# Side-chain changes in a minibinder against a Pseudomonadota translational machinery protein

The target was a translational machinery protein from Pseudomonadota, or possibly one domain of it.

Target sequence: MSVSHAVVWLDHQHAQILNPDAPEAPAVMLHAHAYQTRQHGSRVRTEHEFFGAVCDALSKAGEILVTGGHTAQADFRHYVGKHRAALAPQIAGWEILDRPTEAQLRVYAQHYFRRHDRMTGDTPLR

Starting binder sequence: MKLIFLKDKENGFYLAQSEDGDYYVFFVSDEYFPDFLDRPEDYIQFRTKSKKIAIRRYKAYVRAFKKFEESLEKAQ

Predicted complex (target, then binder):
Amino acid sequence: MSVSHAVVWLDHQHAQILNPDAPEAPAVMLHAHAYQTRQHGSRVRTEHEFFGAVCDALSKAGEILVTGGHTAQADFRHYVGKHRAALAPQIAGWEILDRPTEAQLRVYAQHYFRRHDRMTGDTPLR
Amino acid sequence: MKLIFLKDKENGFYLAQSEDGDYYVFFVSDEYFPDFLDRPEDYIQFRTKSKKIAIRRYKAYVRAFKKFEESLEKAQ
């Protein structure tokens, strides 16, 4: 039996999350709303709340591919390491993608996990 | 912001009306629930003046999340 997969594409305001192995399940769309930033001041705090929601949505996946722009990935990686360290072992990789469609993200993740599972020995036949 | 909750939590989503009359869908993890009570505006996923649209959007969020989670359980 294979491990479950999830992929996210994110920037600082939007996340698209899907299971590349389940075409019947629509993408989960999360976003930071403008109201999030004004009253509470700290850019780091509002970013952490959004990234926290993303991590919660991903938490049950066996392997996670994180995609997005370079800066957003770096900030998300820092957030995970600092505040959600338990999620880090579930993250199989970090890939830069420029605003893919849902279909593009799904195909990209399918290819990624096929190659990754073969290279890392995560194949259930071990 | 002061809220009147219209639906109990489902998969981390809440549906509520603010005192200004607008309707909101929120997404909140259990870890951040105390902060959500203090600063609910940080957790907004959707805002509308229409109760009917708000209910429809809330149900759509919940359904999409449930299907995603179910798909992870079936991938073994």

All structures and outcomes described here were computed, and none was measured experimentally.

## Trial 1: glycine in place of Phe27, phenylalanine in place of Glu41

Predicted affinity after these changes stood below that of the incumbent, the starting design. The binder's Phe27, on its third strand, had rested against the target's Leu30 and Ala53, while Glu41, in a loop, only grazed the target's Tyr35. The variant could not be placed reliably. Glycine removes a hydrophobic ring and tends to destabilize strands, which may explain the loss, although neither change was tested alone.

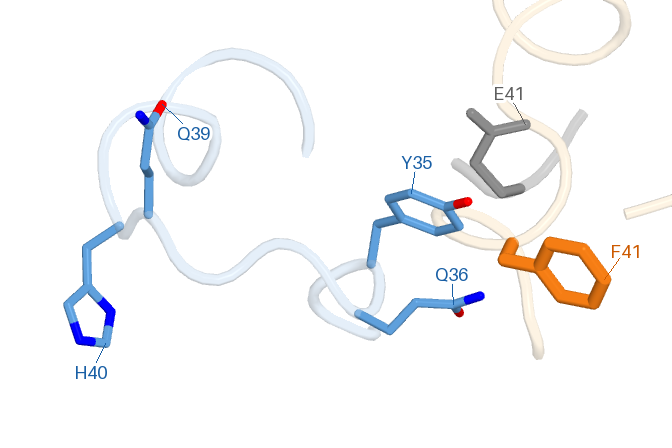
Phenylalanine (new side chain, orange) in place of Glu41 (old, gray), with target residues Tyr35, Gln36, Gln39 and His40 in blue. Here and below, any dashes link polar atoms that lie close in one sampled model; a bond that most other predictions lack is treated as absent in the text.

## Trial 2: leucine in place of Arg39, isoleucine in place of Gln76

This variant's modelled grip was looser than before. The binder's Arg39 had lain against the target's Arg45 despite their shared charge, and its terminal Gln76 had brushed the target's Ser2. Both replacements brought hydrophobic groups to polar surroundings, but with the variant's position uncertain, no contact explained the result.

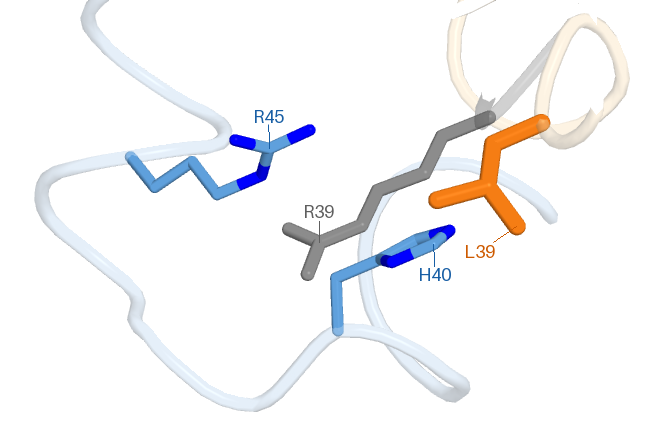
Leucine in place of Arg39, overlaid on the earlier design's pose, with target His40 and Arg45.

## Trial 3: tyrosine in place of Phe27, methionine in place of Phe65

Once these changes were made, the binder was predicted to grip more tightly than the incumbent, and both were carried forward. Tyr27 still covered the target's Leu30 and Ala53, and Met65, on the binder's second helix, inherited the contacts with the target's Val28 and Ala57. Tyrosine adds a hydroxyl and methionine adds flexibility, so either might have refined the fit, but the unchanged partners left the cause unclear.

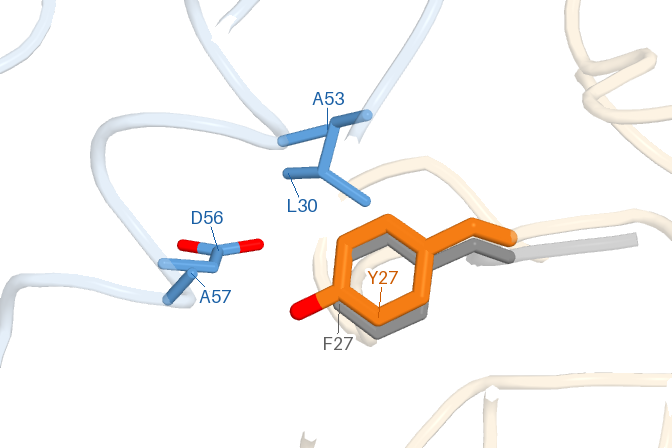
Tyrosine in place of Phe27, with target Leu30, Ala53, Asp56 and Ala57.

## Trial 4: lysine in place of Glu69, alanine in place of Leu72

Computed affinity after this pair stood far below the incumbent's. On the binder's second helix, Leu72 had nestled among the target's Ser4, Asn19, Lys60 and Ala61, whereas alanine made only a backbone hydrogen bond to Ser4. Lys69 gave up the glutamate's light contact with Lys60, and the binder's Ser71 lost its backbone bond to Asn19. Lost packing and a positive charge near Lys60 were both plausible causes.

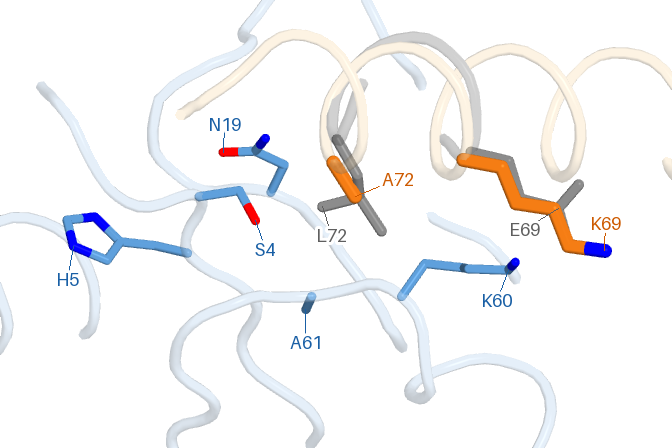
Alanine in place of Leu72 and lysine in place of Glu69, with target Ser4, Asn19, Lys60 and Ala61.

## Trial 5: asparagine in place of Arg39, arginine in place of Lys66

The variant's predicted grip was about as tight as before, and the incumbent was retained. Asn39 removed a positive charge from beside the target's Arg38 and Arg45 but kept only faint contact with Arg45, perhaps trading repulsion for lost contact. Neither residue at binder position 66 engaged the target consistently.

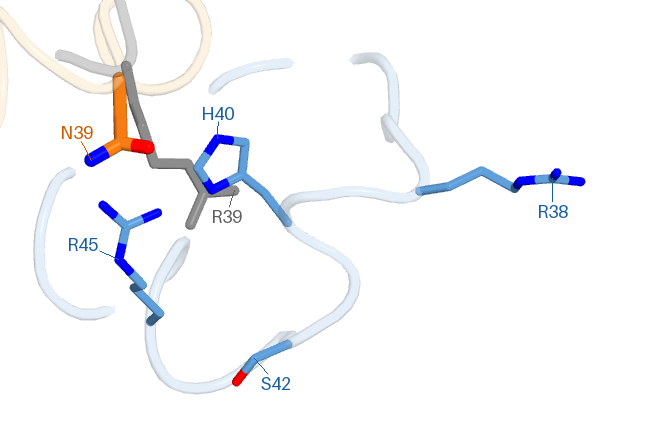
Asparagine in place of Arg39, with target Arg38, His40, Ser42 and Arg45.

## Trial 6: glutamate in place of Ser29

With this change, the binder was expected to hold the target more loosely than the incumbent did. Ser29, in a binder loop, had hydrogen-bonded to the target's Asp56. Glutamate remained against Asp56 but replaced that bond with a meeting of negative charges, the likely cause of the decline. The binder's Gln45 and Met65 also lost contact with the target's Leu30 and Ala57, respectively, although its Tyr32 gained a hydrogen bond to the target's Arg84.

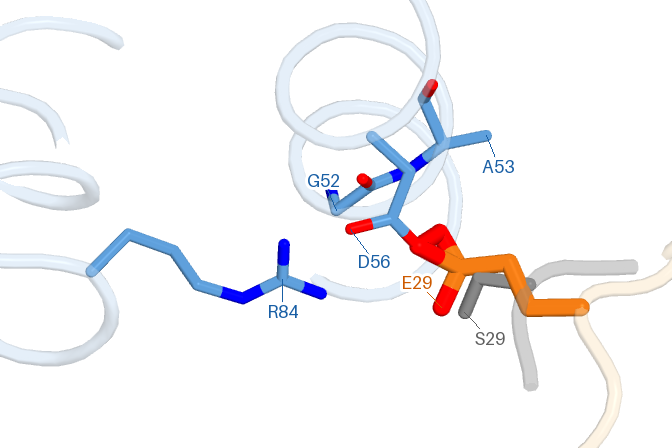
Glutamate in place of Ser29, with target Gly52, Ala53, Asp56 and Arg84.

## Trial 7: isoleucine in place of Phe68, phenylalanine in place of Glu69

Predicted affinity after these changes fell far below the incumbent's. The binder's Phe68, on the second helix, had spanned the target's Ala6, Ile17, Leu18, Asn19 and Val28. The shorter, branched isoleucine reached only Ala27 and Val28, suggesting that it left this largely hydrophobic patch underfilled. Phe69 settled against the target's Ala57 and Lys60, and the binder's Glu73 gained a salt bridge to Lys60, while its Asp42 lost one to the target's Arg45.

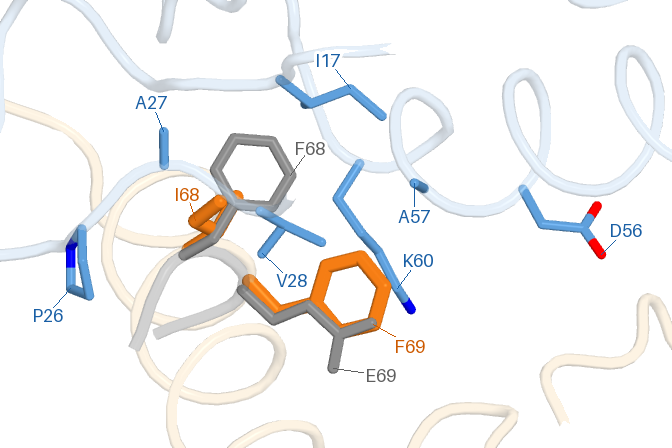
Isoleucine in place of Phe68 and phenylalanine in place of Glu69, with target Ile17, Ala27, Val28, Ala57 and Lys60.

## Trial 8: histidine in place of Tyr32, isoleucine in place of Gln45

This variant's computed grip was no tighter or looser than before, and it was not adopted. Binder loop position 32 only skimmed the target's Glu49 and Arg84 with either residue. On the fourth strand, Gln45 had touched the target's Leu30 and bonded to the backbone of His31, whereas Ile45 made a backbone hydrogen bond to the target's His33. One bond may have compensated for the other.

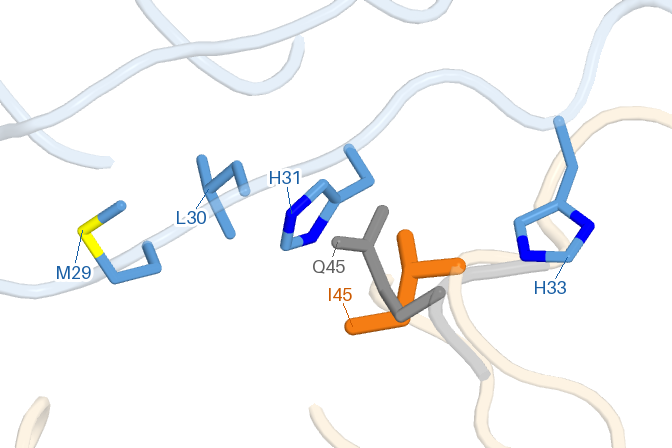
Isoleucine in place of Gln45, with target Met29, Leu30, His31 and His33.

## Trial 9: leucine in place of Arg39, leucine in place of Phe68

Once both leucines were introduced, the binder was predicted to grip more loosely than the incumbent. Leu39 escaped the repulsion of the target's Arg38 and Arg45 but found no regular partner. Leu68 kept the target's Ile17, Leu18, Asn19 and Val28 but no longer reached Ala6, and contacts gained by the binder's Glu31, Asp42 and Leu72 did not make up the difference. Incomplete filling of the phenylalanine's site was plausible, but Leu39 had also appeared in an earlier setback.

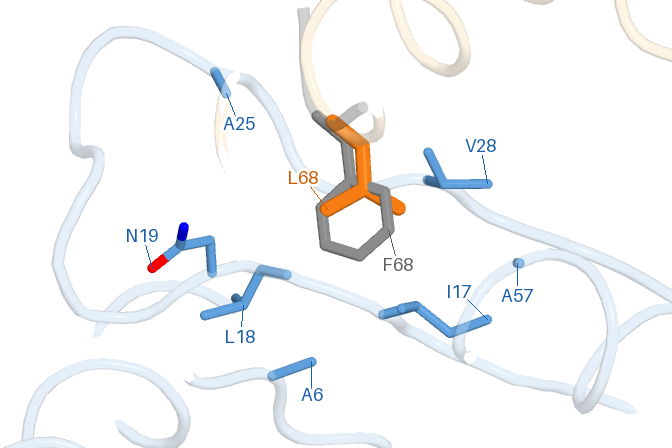
Leucine in place of Phe68, with target Ala6, Ile17, Leu18, Asn19 and Val28.

## Trial 10: glycine in place of Asp42, glutamate in place of Lys67

Modelled affinity after this pair stood above the incumbent's, and both changes were kept. Asp42, in a binder loop, had formed a salt bridge with the target's Arg45 but also lay near the target's negative Glu49. Glycine shed both interactions and only brushed Glu49. On the second helix, Glu67 retained the lysine's contact with the target's Pro26 and lost that with Ala25. Relief of repulsion or added loop freedom may have helped, although Glu67 could equally have contributed.

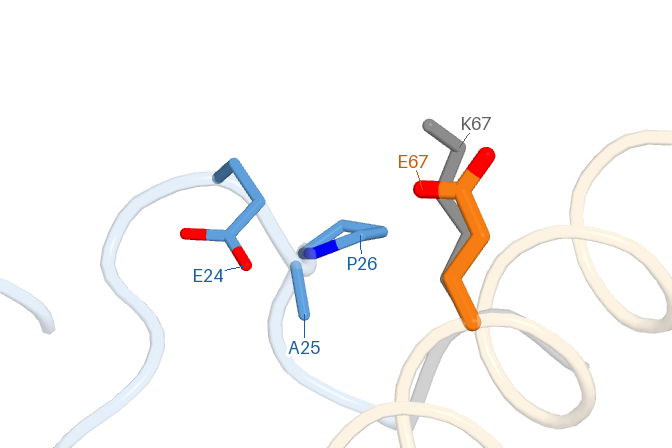
Glutamate in place of Lys67, with target Glu24, Ala25 and Pro26.

## Trial 11: threonine in place of Tyr43

The threonine variant's predicted grip was much as before, so tyrosine stayed. Both residues at this binder loop position lay against the target's Glu49, suggesting that the ring was dispensable. The binder's Tyr32 and Asp35 gained packing contacts, while its Gln45 slipped from the target's Leu30.

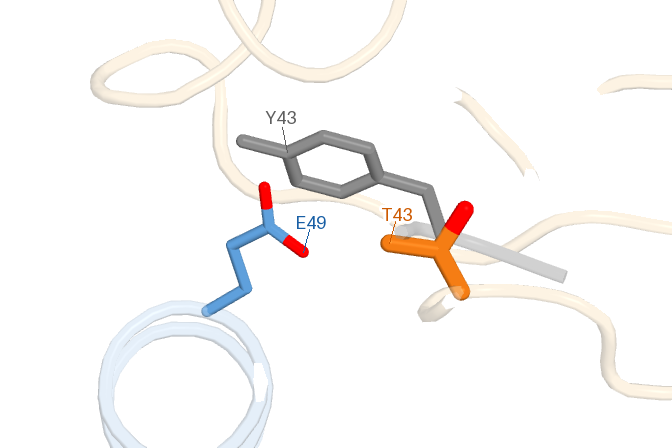
Threonine in place of Tyr43, with target Glu49.

## Trial 12: lysine in place of Glu31, asparagine in place of Ala75

With these changes, the binder was expected to grip about as tightly as the incumbent, which remained in place. Glu31, in a binder loop, had lacked a regular partner, and lysine put a positive charge near the target's Arg84. At the end of the second helix, Asn75 exchanged alanine's packing against the target's Ser4 for glancing contacts with Met1, Ser2, Ser4 and Asp21. The binder's Asp35 also lost its salt bridge to the target's Arg45. These peripheral sites appeared tolerant.

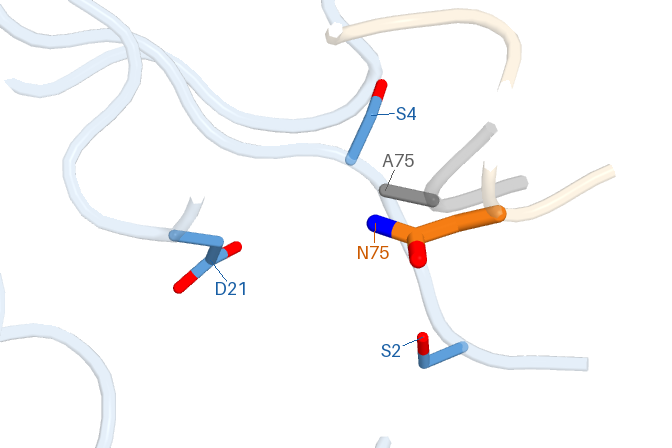
Asparagine in place of Ala75, with target Ser2, Ser4 and Asp21.

## Trial 13: methionine in place of Phe68, glutamine in place of Leu72

Computed affinity after these changes lay far below the incumbent's. The binder's Phe68 and Leu72, one helical turn apart, had covered adjoining patches around the target's Ile17, Asn19 and Ala61. The variant had no dependable placement on the target. Exchanging a rigid ring for a flexible chain, and leucine for a polar amide, probably weakened this hydrophobic anchor.

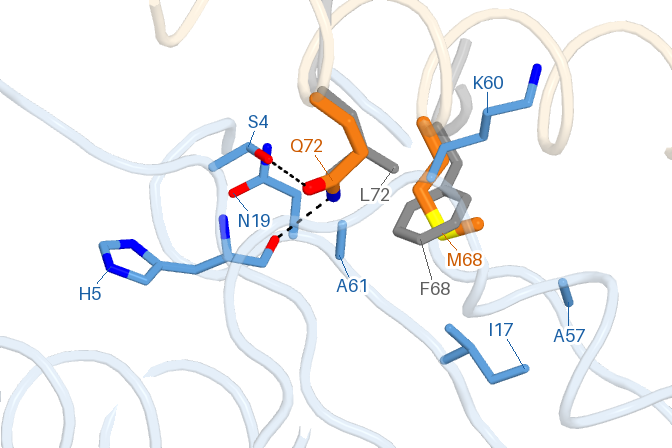
Methionine in place of Phe68 and glutamine in place of Leu72, with target Ser4, Ile17, Asn19, Lys60 and Ala61.

## Trial 14: serine in place of Asp30, valine in place of Glu69

This variant's modelled grip was looser than before. In this incumbent, Glu69 lay along the target's Lys60 and formed a salt bridge with it, whereas valine scarcely reached the lysine. Ser30, replacing a binder loop residue with no regular partner, grazed the target's Asp56, and the binder's Tyr32 gained contacts with the target's His48 and Glu49. The lost salt bridge was the likelier cause, though valine also suits helices poorly.

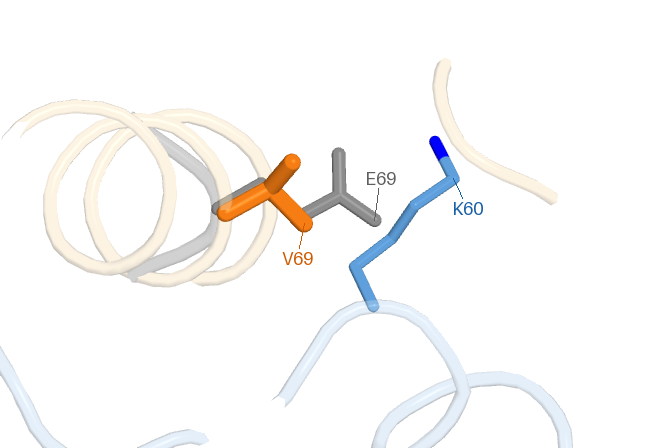
Valine in place of Glu69, with target Lys60.

## Trial 15: threonine in place of Gln45, lysine in place of Met65

Once these changes were made, the binder was predicted to grip far more loosely than the incumbent. Thr45 preserved the hydrogen bond to the backbone of the target's His31 but lost Leu30. Lys65 largely withdrew from the target's Val28 and Ala57, and the binder's Arg39 stopped packing against the target's Arg45. Because the Leu30 contact had been lost before without evident cost, a charge on methionine's hydrophobic site was the stronger suspect.

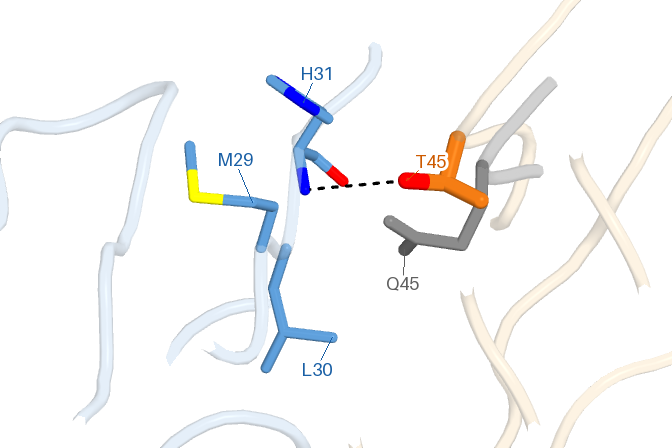
Threonine in place of Gln45, with target Met29, Leu30 and His31.

## Trial 16: glutamate in place of Arg47

Predicted affinity after this change stood above the incumbent's, and it was kept. Arg47, on the binder's fourth strand, had only grazed the target's Tyr35. Glutamate hydrogen-bonded to the target's His33, a natural partner for a carboxylate, and this probably underlay the gain. The binder's Ala75 also gained a backbone bond to the target's Ser2, while its Asp35 lost both a salt bridge with the target's Arg45 and an unfavorable approach to Glu49.

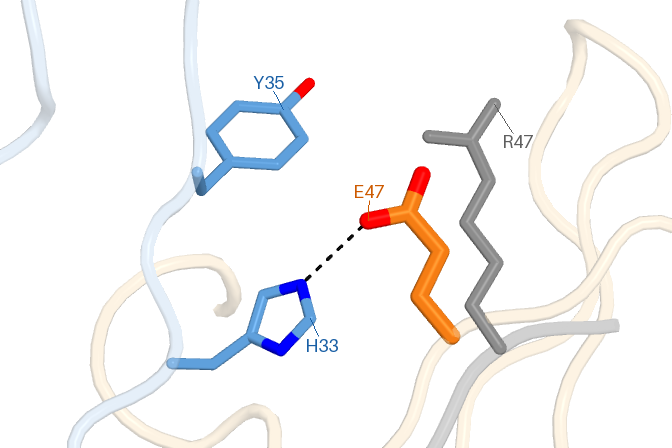
Glutamate in place of Arg47, with target His33 and Tyr35.

## What the predictions favored

The best design carried Tyr27, Gly42, Glu47, Met65 and Glu67. It had a confidently modelled interface and was predicted to bind far better than the starting design.

Final binder sequence: MKLIFLKDKENGFYLAQSEDGDYYVFYVSDEYFPDFLDRPEGYIQFETKSKKIAIRRYKAYVRAMKEFEESLEKAQ

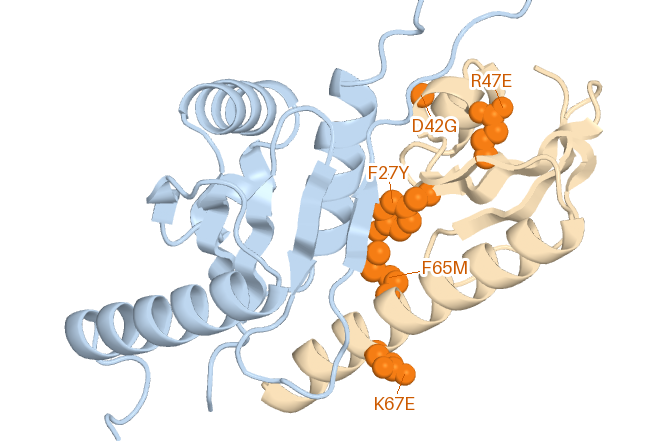
The final complex, with the target in pale blue, the binder in pale orange and side chains that differ from the start as orange spheres.

The predictions favored a hydrophobic face on the binder's second helix: Met65 against the target's Val28 and Ala57, Phe68 across Ala6, Ile17, Leu18, Asn19 and Val28, and Leu72 beside Lys60 and Ala61. They also favored an aromatic residue at binder position 27, over the target's Leu30 and Ala53. Most of this evidence came from paired changes, so individual contributions remained uncertain.

Around that core, the preferred polar partners were the binder's Ser29 for the target's Asp56, Glu47 for His33 and, less certainly, Glu69 for Lys60. Binder positions 31, 32, 43, 66 and 75 tolerated the replacements tried. The predictions argued against glutamate at binder position 29 and, from paired changes, against glycine at 27, leucine at 39, lysine at 65, loss of the ring at 68, loss of the acid at 69, and a small or polar residue at 72.